User: A phenylalanine sits among charged side chains on a helix of my target, the bifunctional protein PyrR. How does this 71-residue minibinder meet that site?

Target: MKKRSLILNEKDISKIIDSMVSSIVEDEKELKNLAFIGIIKRGDIIAKRVAERIFKLKNIEIPIGKIDINLYRDDLSLIDYQPLVRSTEVLFDINDKVVYLFDDVFFTGRTIRSALVEILDIGRPKMIKLFVLVDRKSRELPIRPDFSGIELEIPKRDNINVFLKEIDGKDVVEKEEN

Starting binder: SEYAELLKYTLNELFDAVYGLLMRVDISKEEKDKIKSIAEEIKKNPKDEEEAKKILREIIIFLRKKKREQQ

This is the structural model for those sequences.
């Protein structure tokens, strides 16, 4: 039987989104030079929430894209003859922008490495910063978030489940023991 | 005013704002596709920068209005 523990409720998640907003606004002199990219399925939702709150505070619309990394694996070297991923959508110029990359959970860093490859195929940003809701402190690459909502040191066999209202009907982060 | 603030935007900043709003607004895919098509046509055939800016500002005002109606 798998045990589930509540880690973050809706209020906690909202406070973390506010902290992401504060971090971005305090660090960036020109919000119009920013772009957001979220990793599907939940990173794009986090990006949209952050952008919405920045608009309410600063009246600036930050361009938002999304990327799907599950269709572009290292073993797909023959993709030159296949159409690009339809789920990935970055319709704006990222050259010389500060790109904020959003995901829900940072684990080994391998998902982020794939996302960075995809972003750098699209353009040449001035900088890429990584923002996540949960850092599992289990990185296996020299990659880490610039911002983490929380850090959790848990066994690799256990799961962190992120639920967001837009697709799951609730805002909750749970730990699932295996 | 909202329009007066947008008068200060460069052409690229207006495009950025359109693509930010399109990802956040709750309108049909057909409506989003029409707006994307207009923006892409302006980008591909930039006849007159001031006319392009006017069109993009109108789109932004429309999308902001739709967003407010959804809140």
């Amino acid at each position: 039987m798998k045990k589930r523990s509540l880690i973050l409720n809706e209020k906690d998640i909202s406070k973390i989104i506010d902290s992401m907003v504060s971090s971005i606004v305090e660090d960036e002199k020109e919000l119009k030079n920013l772009a957001f990219i979220g990793i599907i399925k939940r990173g794009d939702i986090i990006a949209k929430r952050v952008a919405e709150r920045i608009f309410k505070l600063k009246n600036i619309e930050i361009p938002i894209g999304k990327i799907d990394i599950n269709l572009y694996r290292d073993d797909l070297s023959l993709i030159d003859y296949q159409p690009l991923v339809r789920s990935t959508e970055v319709l704006f110029d990222i050259n010389d922008k500060v790109v904020y990359l959003f995901d829900d959970v940072f684990f080994t860093g391998r998902t982020i490495r794939s996302a960075l490859v995809e972003i750098l195929d699209i353009g040449r940003p001035k900088m890429i910063k990584l923002f996540v809701l949960v850092d599992r402190k289990s990185r296996e690459l020299p990659i880490r978030p610039d911002f983490s909502g929380i850090e959790l040191e848990i066994p690799k066999r256990d799961n962190i489940n992120v639920f967001l209202k837009e697709i799951d009907g609730k805002d909750v982060v749970e730990k699932e023991e295996n | 005013s909202e329009y007066a603030e947008l008068l200060k935007y460069t052409l690229n900043e207006l495009f950025d704002a359109v693509y930010g709003l399109l990802m956040r607004v709750d309108i049909s895919k057909e409506e989003k596709d029409k707006i994307k098509s207009i923006a892409e046509e302006i980008k591909k055939n930039p006849k007159d920068e001031e006319e392009a800016k006017k069109i993009l500002r109108e789109i932004i005002i429309f999308l902001r209005k739709k967003k407010r109606e959804q809140q």

Reply: The structures and binding effects described here are inferred by computation, not observed. That phenylalanine, target F55, touches R64 on binder helix 4. Binder helix 2 supplies most of the interface, while helix 3 meets the target loop around L91.

User: Is the variant with D to K at position 16 a stronger binder than the starting design?

Reply: No, it is predicted to be far weaker. Binder D16, on helix 2, rests against target P63 and forms a salt bridge with K97. With lysine, no reliable binding pose emerges, plausibly because two positive charges now face each other.

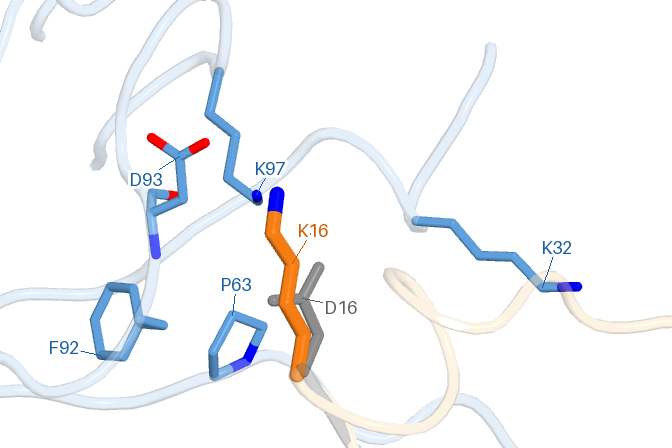
D to K at position 16 is overlaid on the earlier pose, with the old side chain gray, the new one orange and target residues, including P63 and K97, blue. Here and below, any dashes link polar atoms that lie close in one sampled model; the text follows the consensus of the predictions, so the two can differ.

User: Does N to F at position 12 raise, lower or preserve binding?

Reply: It lowers predicted binding sharply. Binder N12, on helix 2, has no steady target partner, yet the phenylalanine variant cannot be placed with confidence. The contacts do not explain this.

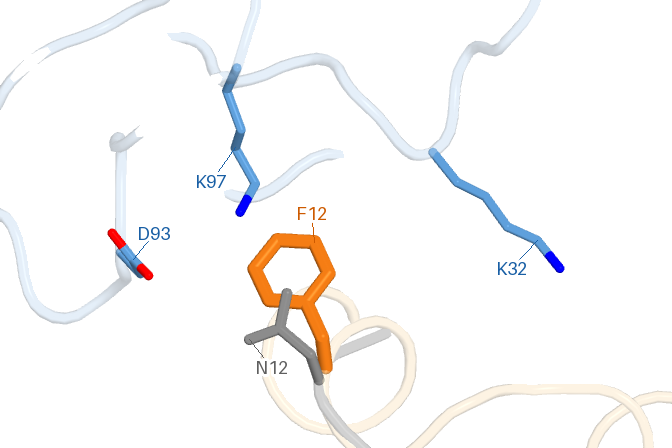
N to F at position 12 is laid onto the earlier pose near target K32, D93 and K97.

User: Would E to D at position 13 be expected to raise or lower binding?

Reply: Lower it, most likely by a lot. Binder E13, on helix 2, lies against target K32 and pairs with its charge. Aspartate is also negative but one carbon shorter, so the uncertain pose may reflect lost reach.

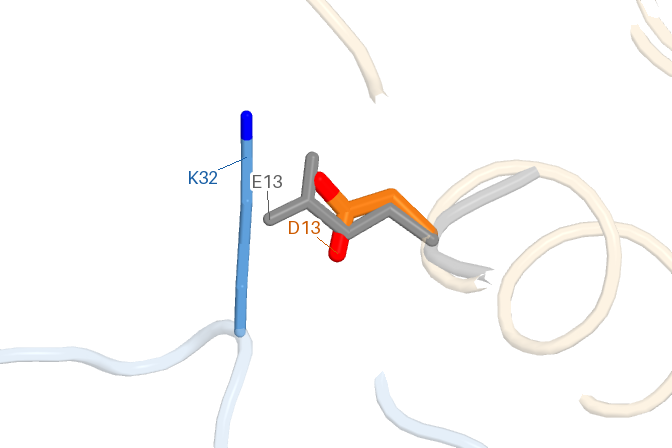
E to D at position 13 appears on the earlier pose beside target K32.

User: Do Y to H at position 9, D to P at position 16 and K to R at position 36 together make a stronger binder?

Reply: No, a far weaker one is predicted, with no settled pose. Originally, binder loop residue Y9 touches target K32, while binder D16 and K36 pair with target K97 and E89. Proline removes a charge and may distort helix 2, but the replacements' effects cannot be separated here.

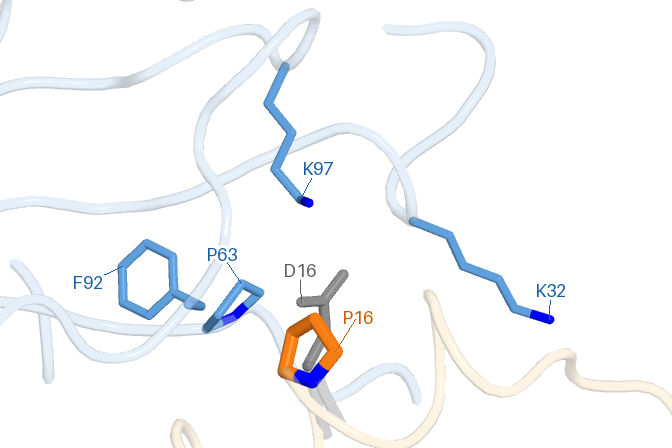
D to P at position 16 is overlaid on the earlier pose near target P63 and K97.

User: What does K to R at position 36 do alone?

Reply: It greatly lowers computed binding. Binder K36, on helix 3, lies along target L91 as it reaches E89. Arginine keeps the charge but leaves the placement unresolved, perhaps because its broad tip fits poorly.

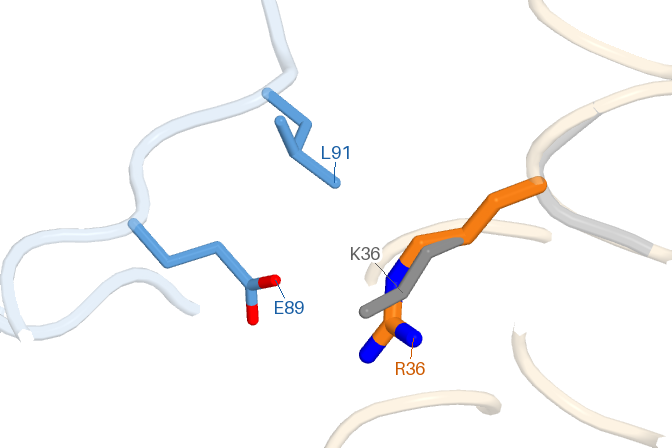
K to R at position 36 is shown on the earlier pose with target E89 and L91.

User: Which way would binding move with E to I at position 5, A to M at position 17 and K to E at position 67?

Reply: Steeply down, the prediction says. Binder E5, on helix 1, hydrogen-bonds to target N59; A17, on helix 2, touches target E61; and K67, on helix 4, pairs with target E52. The variant has no dependable pose. Repulsion between the new glutamate and target E52 could contribute, though no replacement is isolated.

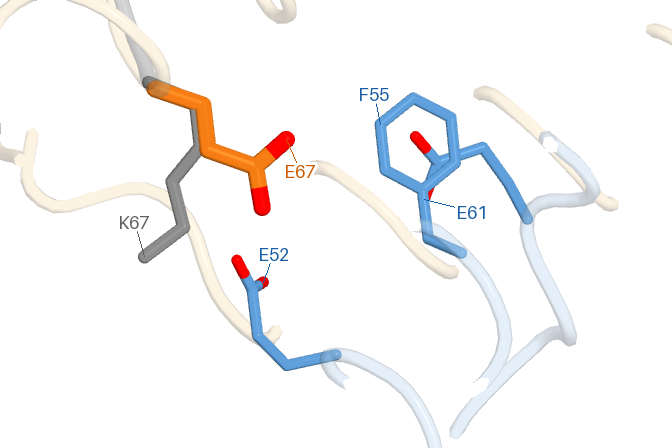
K to E at position 67 is laid onto the earlier pose near target E52, F55 and E61.

User: Is the variant with A to Y at position 17 stronger?

Reply: No, it is modelled as far weaker. The binder's small alanine sits against target E61, and with tyrosine the arrangement becomes uncertain. There may be too little room for a ring.

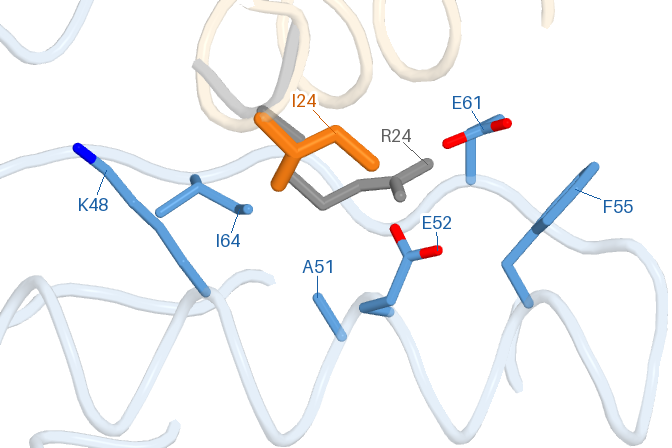
A to Y at position 17 appears on the earlier pose with target F55, N59 and E61.

User: Does R to K at position 64 raise, lower or preserve binding?

Reply: It lowers predicted binding greatly. Binder R64 both leans on target F55 and forms a salt bridge with E61. Lysine yields no trustworthy pose, suggesting that arginine's longer reach and flat tip help it do both jobs.

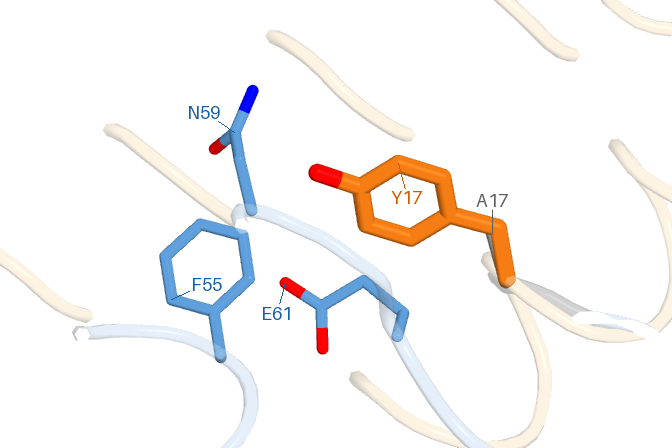
... 



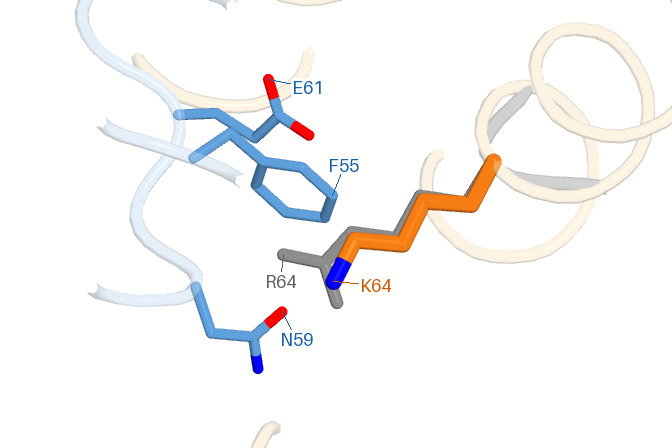
R to K at position 64 is overlaid on the earlier pose beside target F55, N59 and E61.

User: Would Y to W at position 19 be expected to raise or lower binding?

Reply: Lower it, most likely by a wide margin. Binder Y19, on helix 2, nestles against target L91 and F92. Tryptophan's larger ring may not fit this hydrophobic patch, and the variant finds no clear placement.

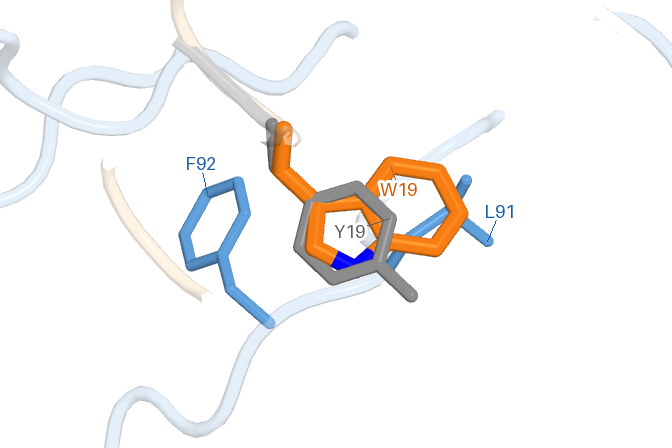
Y to W at position 19 is shown on the earlier pose with target L91 and F92.

User: Does Q to N at position 70 give a stronger binder?

Reply: No, it is predicted to be weaker, so the starting design remains the best so far. Binder Q70, on helix 4, makes no lasting target contact, leaving both the decline and the variant's doubtful pose unexplained.

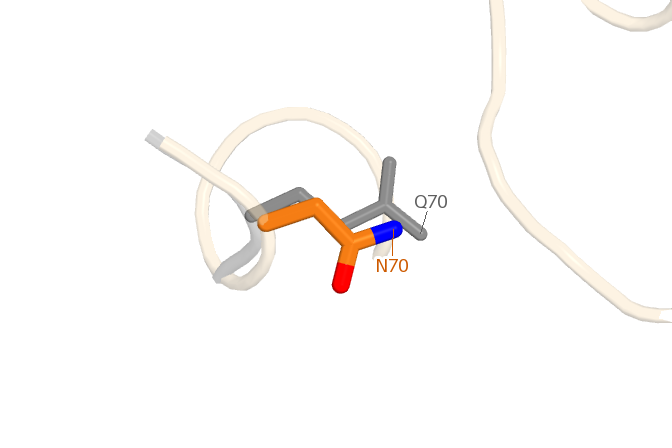
Q to N at position 70 is laid onto the earlier pose, with no target residue close enough to draw.

User: Does E to Q at position 40 raise, lower or preserve binding?

Reply: It raises predicted binding and is carried forward. On binder helix 3, either side chain only grazes target L91, and binder K43 loses its hydrogen bond to that residue's backbone. Removing a negative charge might help, but the contacts do not account for the gain.

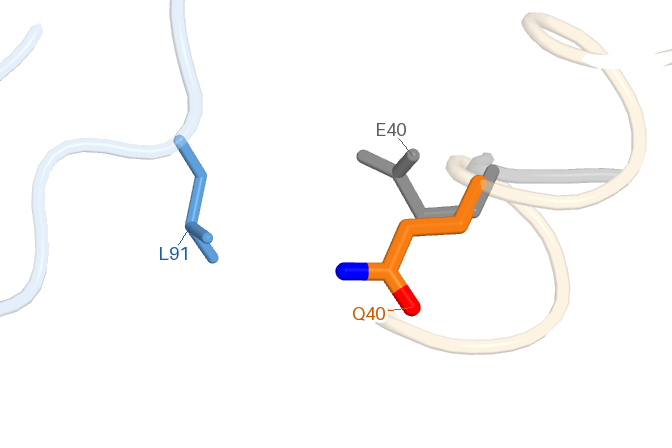
E to Q at position 40 is shown beside target L91.

User: Relative to the best design so far, would K to R at position 43 raise or lower binding?

Reply: It is expected to lower it sharply, so lysine stays. Binder K43, on helix 3, now only brushes target L91. So slight a contact does not explain why arginine leaves the pose unresolved.

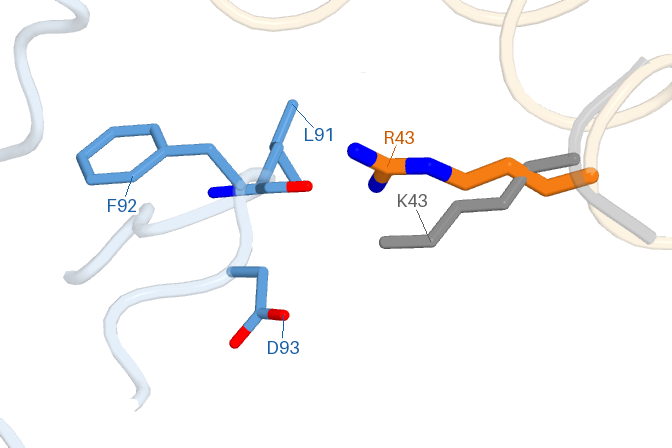
K to R at position 43 is overlaid on the earlier pose near target L91, F92 and D93.

User: Is the variant with A to S at position 17 stronger than the best design so far?

Reply: Yes, it is predicted to be stronger, and serine is kept alongside Q40. Binder S17 preserves alanine's contact with target E61 and adds a hydrogen bond to it. A small hydroxyl-bearing side chain seems to suit a space where tyrosine may be too bulky.

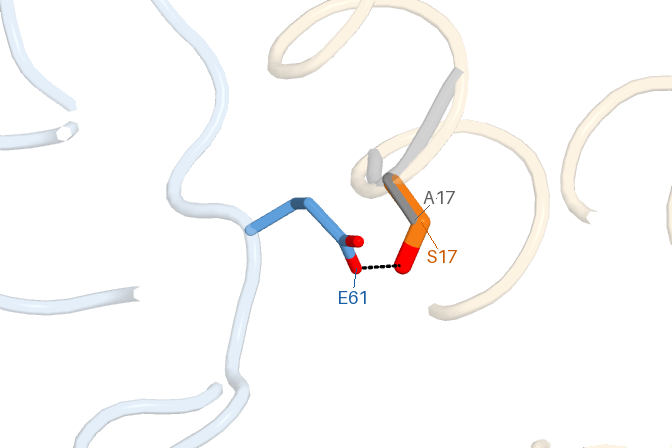
A to S at position 17 is shown beside target E61.

User: Do R to M at position 24, F to Y at position 62 and K to F at position 67 together raise, lower or preserve binding?

Reply: They raise computed binding greatly, and all are kept. On binder helix 2, R24 touches target A51, E52 and I64, whereas M24 touches A51, E52 and F55. Binder R24 and K67 both give up salt bridges to target E52, and the new F67 lies against target E52, F55 and K56. Position 62, on binder helix 4, has no steady target contact either way.

Elsewhere, binder R64 regains a contact with target F55 that had lapsed, binder Q71 gains a hydrogen bond to target K56, and binder M23 loses touch with target K48. Hydrophobic packing around F55 plausibly outweighs the lost charge pairs, though no single replacement can take the credit.

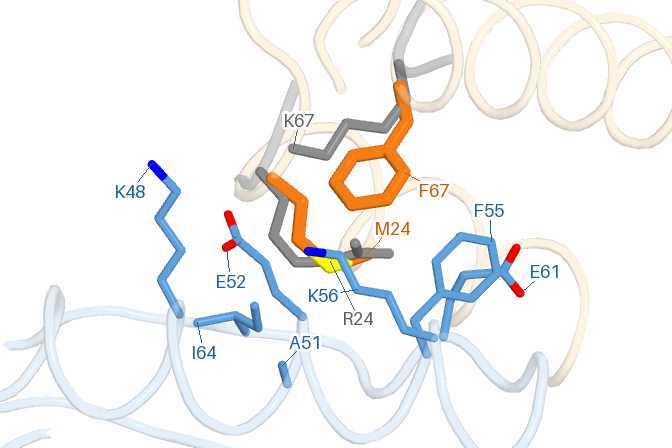
R to M at position 24 and K to F at position 67 are shown with target residues including A51, E52, F55 and K56.

User: Which design is best overall?

Reply: The one carrying Q40, S17, M24, Y62 and F67, which is predicted to bind far better than the start, with a confidently modelled interface.

Its sequence: SEYAELLKYTLNELFDSVYGLLMMVDISKEEKDKIKSIAQEIKKNPKDEEEAKKILREIIIYLRKKFREQQ

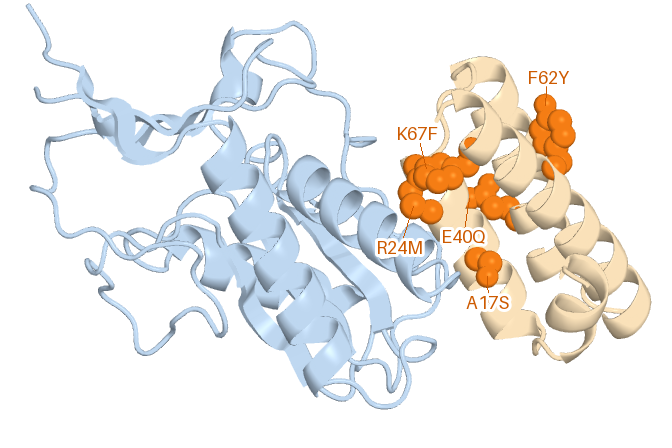
The whole complex has the target pale blue, the binder pale orange and the side chains that differ from the start as orange spheres.

User: What does this target want from a binder?

Reply: The predictions favor hydrophobic side chains at binder positions 24 and 67 around target F55, at least in combination with Y62, and tyrosine at 19 against target L91 and F92. At target E61, they favor a small hydrogen-bond donor at binder position 17 and arginine at 64. Binder E13, D16 and K36 supply charge partners for target K32, K97 and E89, respectively.

They disfavor reversing the charge at 16 and adding bulky rings at 12 or 17. Even conservative replacements at 13, 19, 36, 43 and 64 fare badly, suggesting that length and shape matter alongside charge.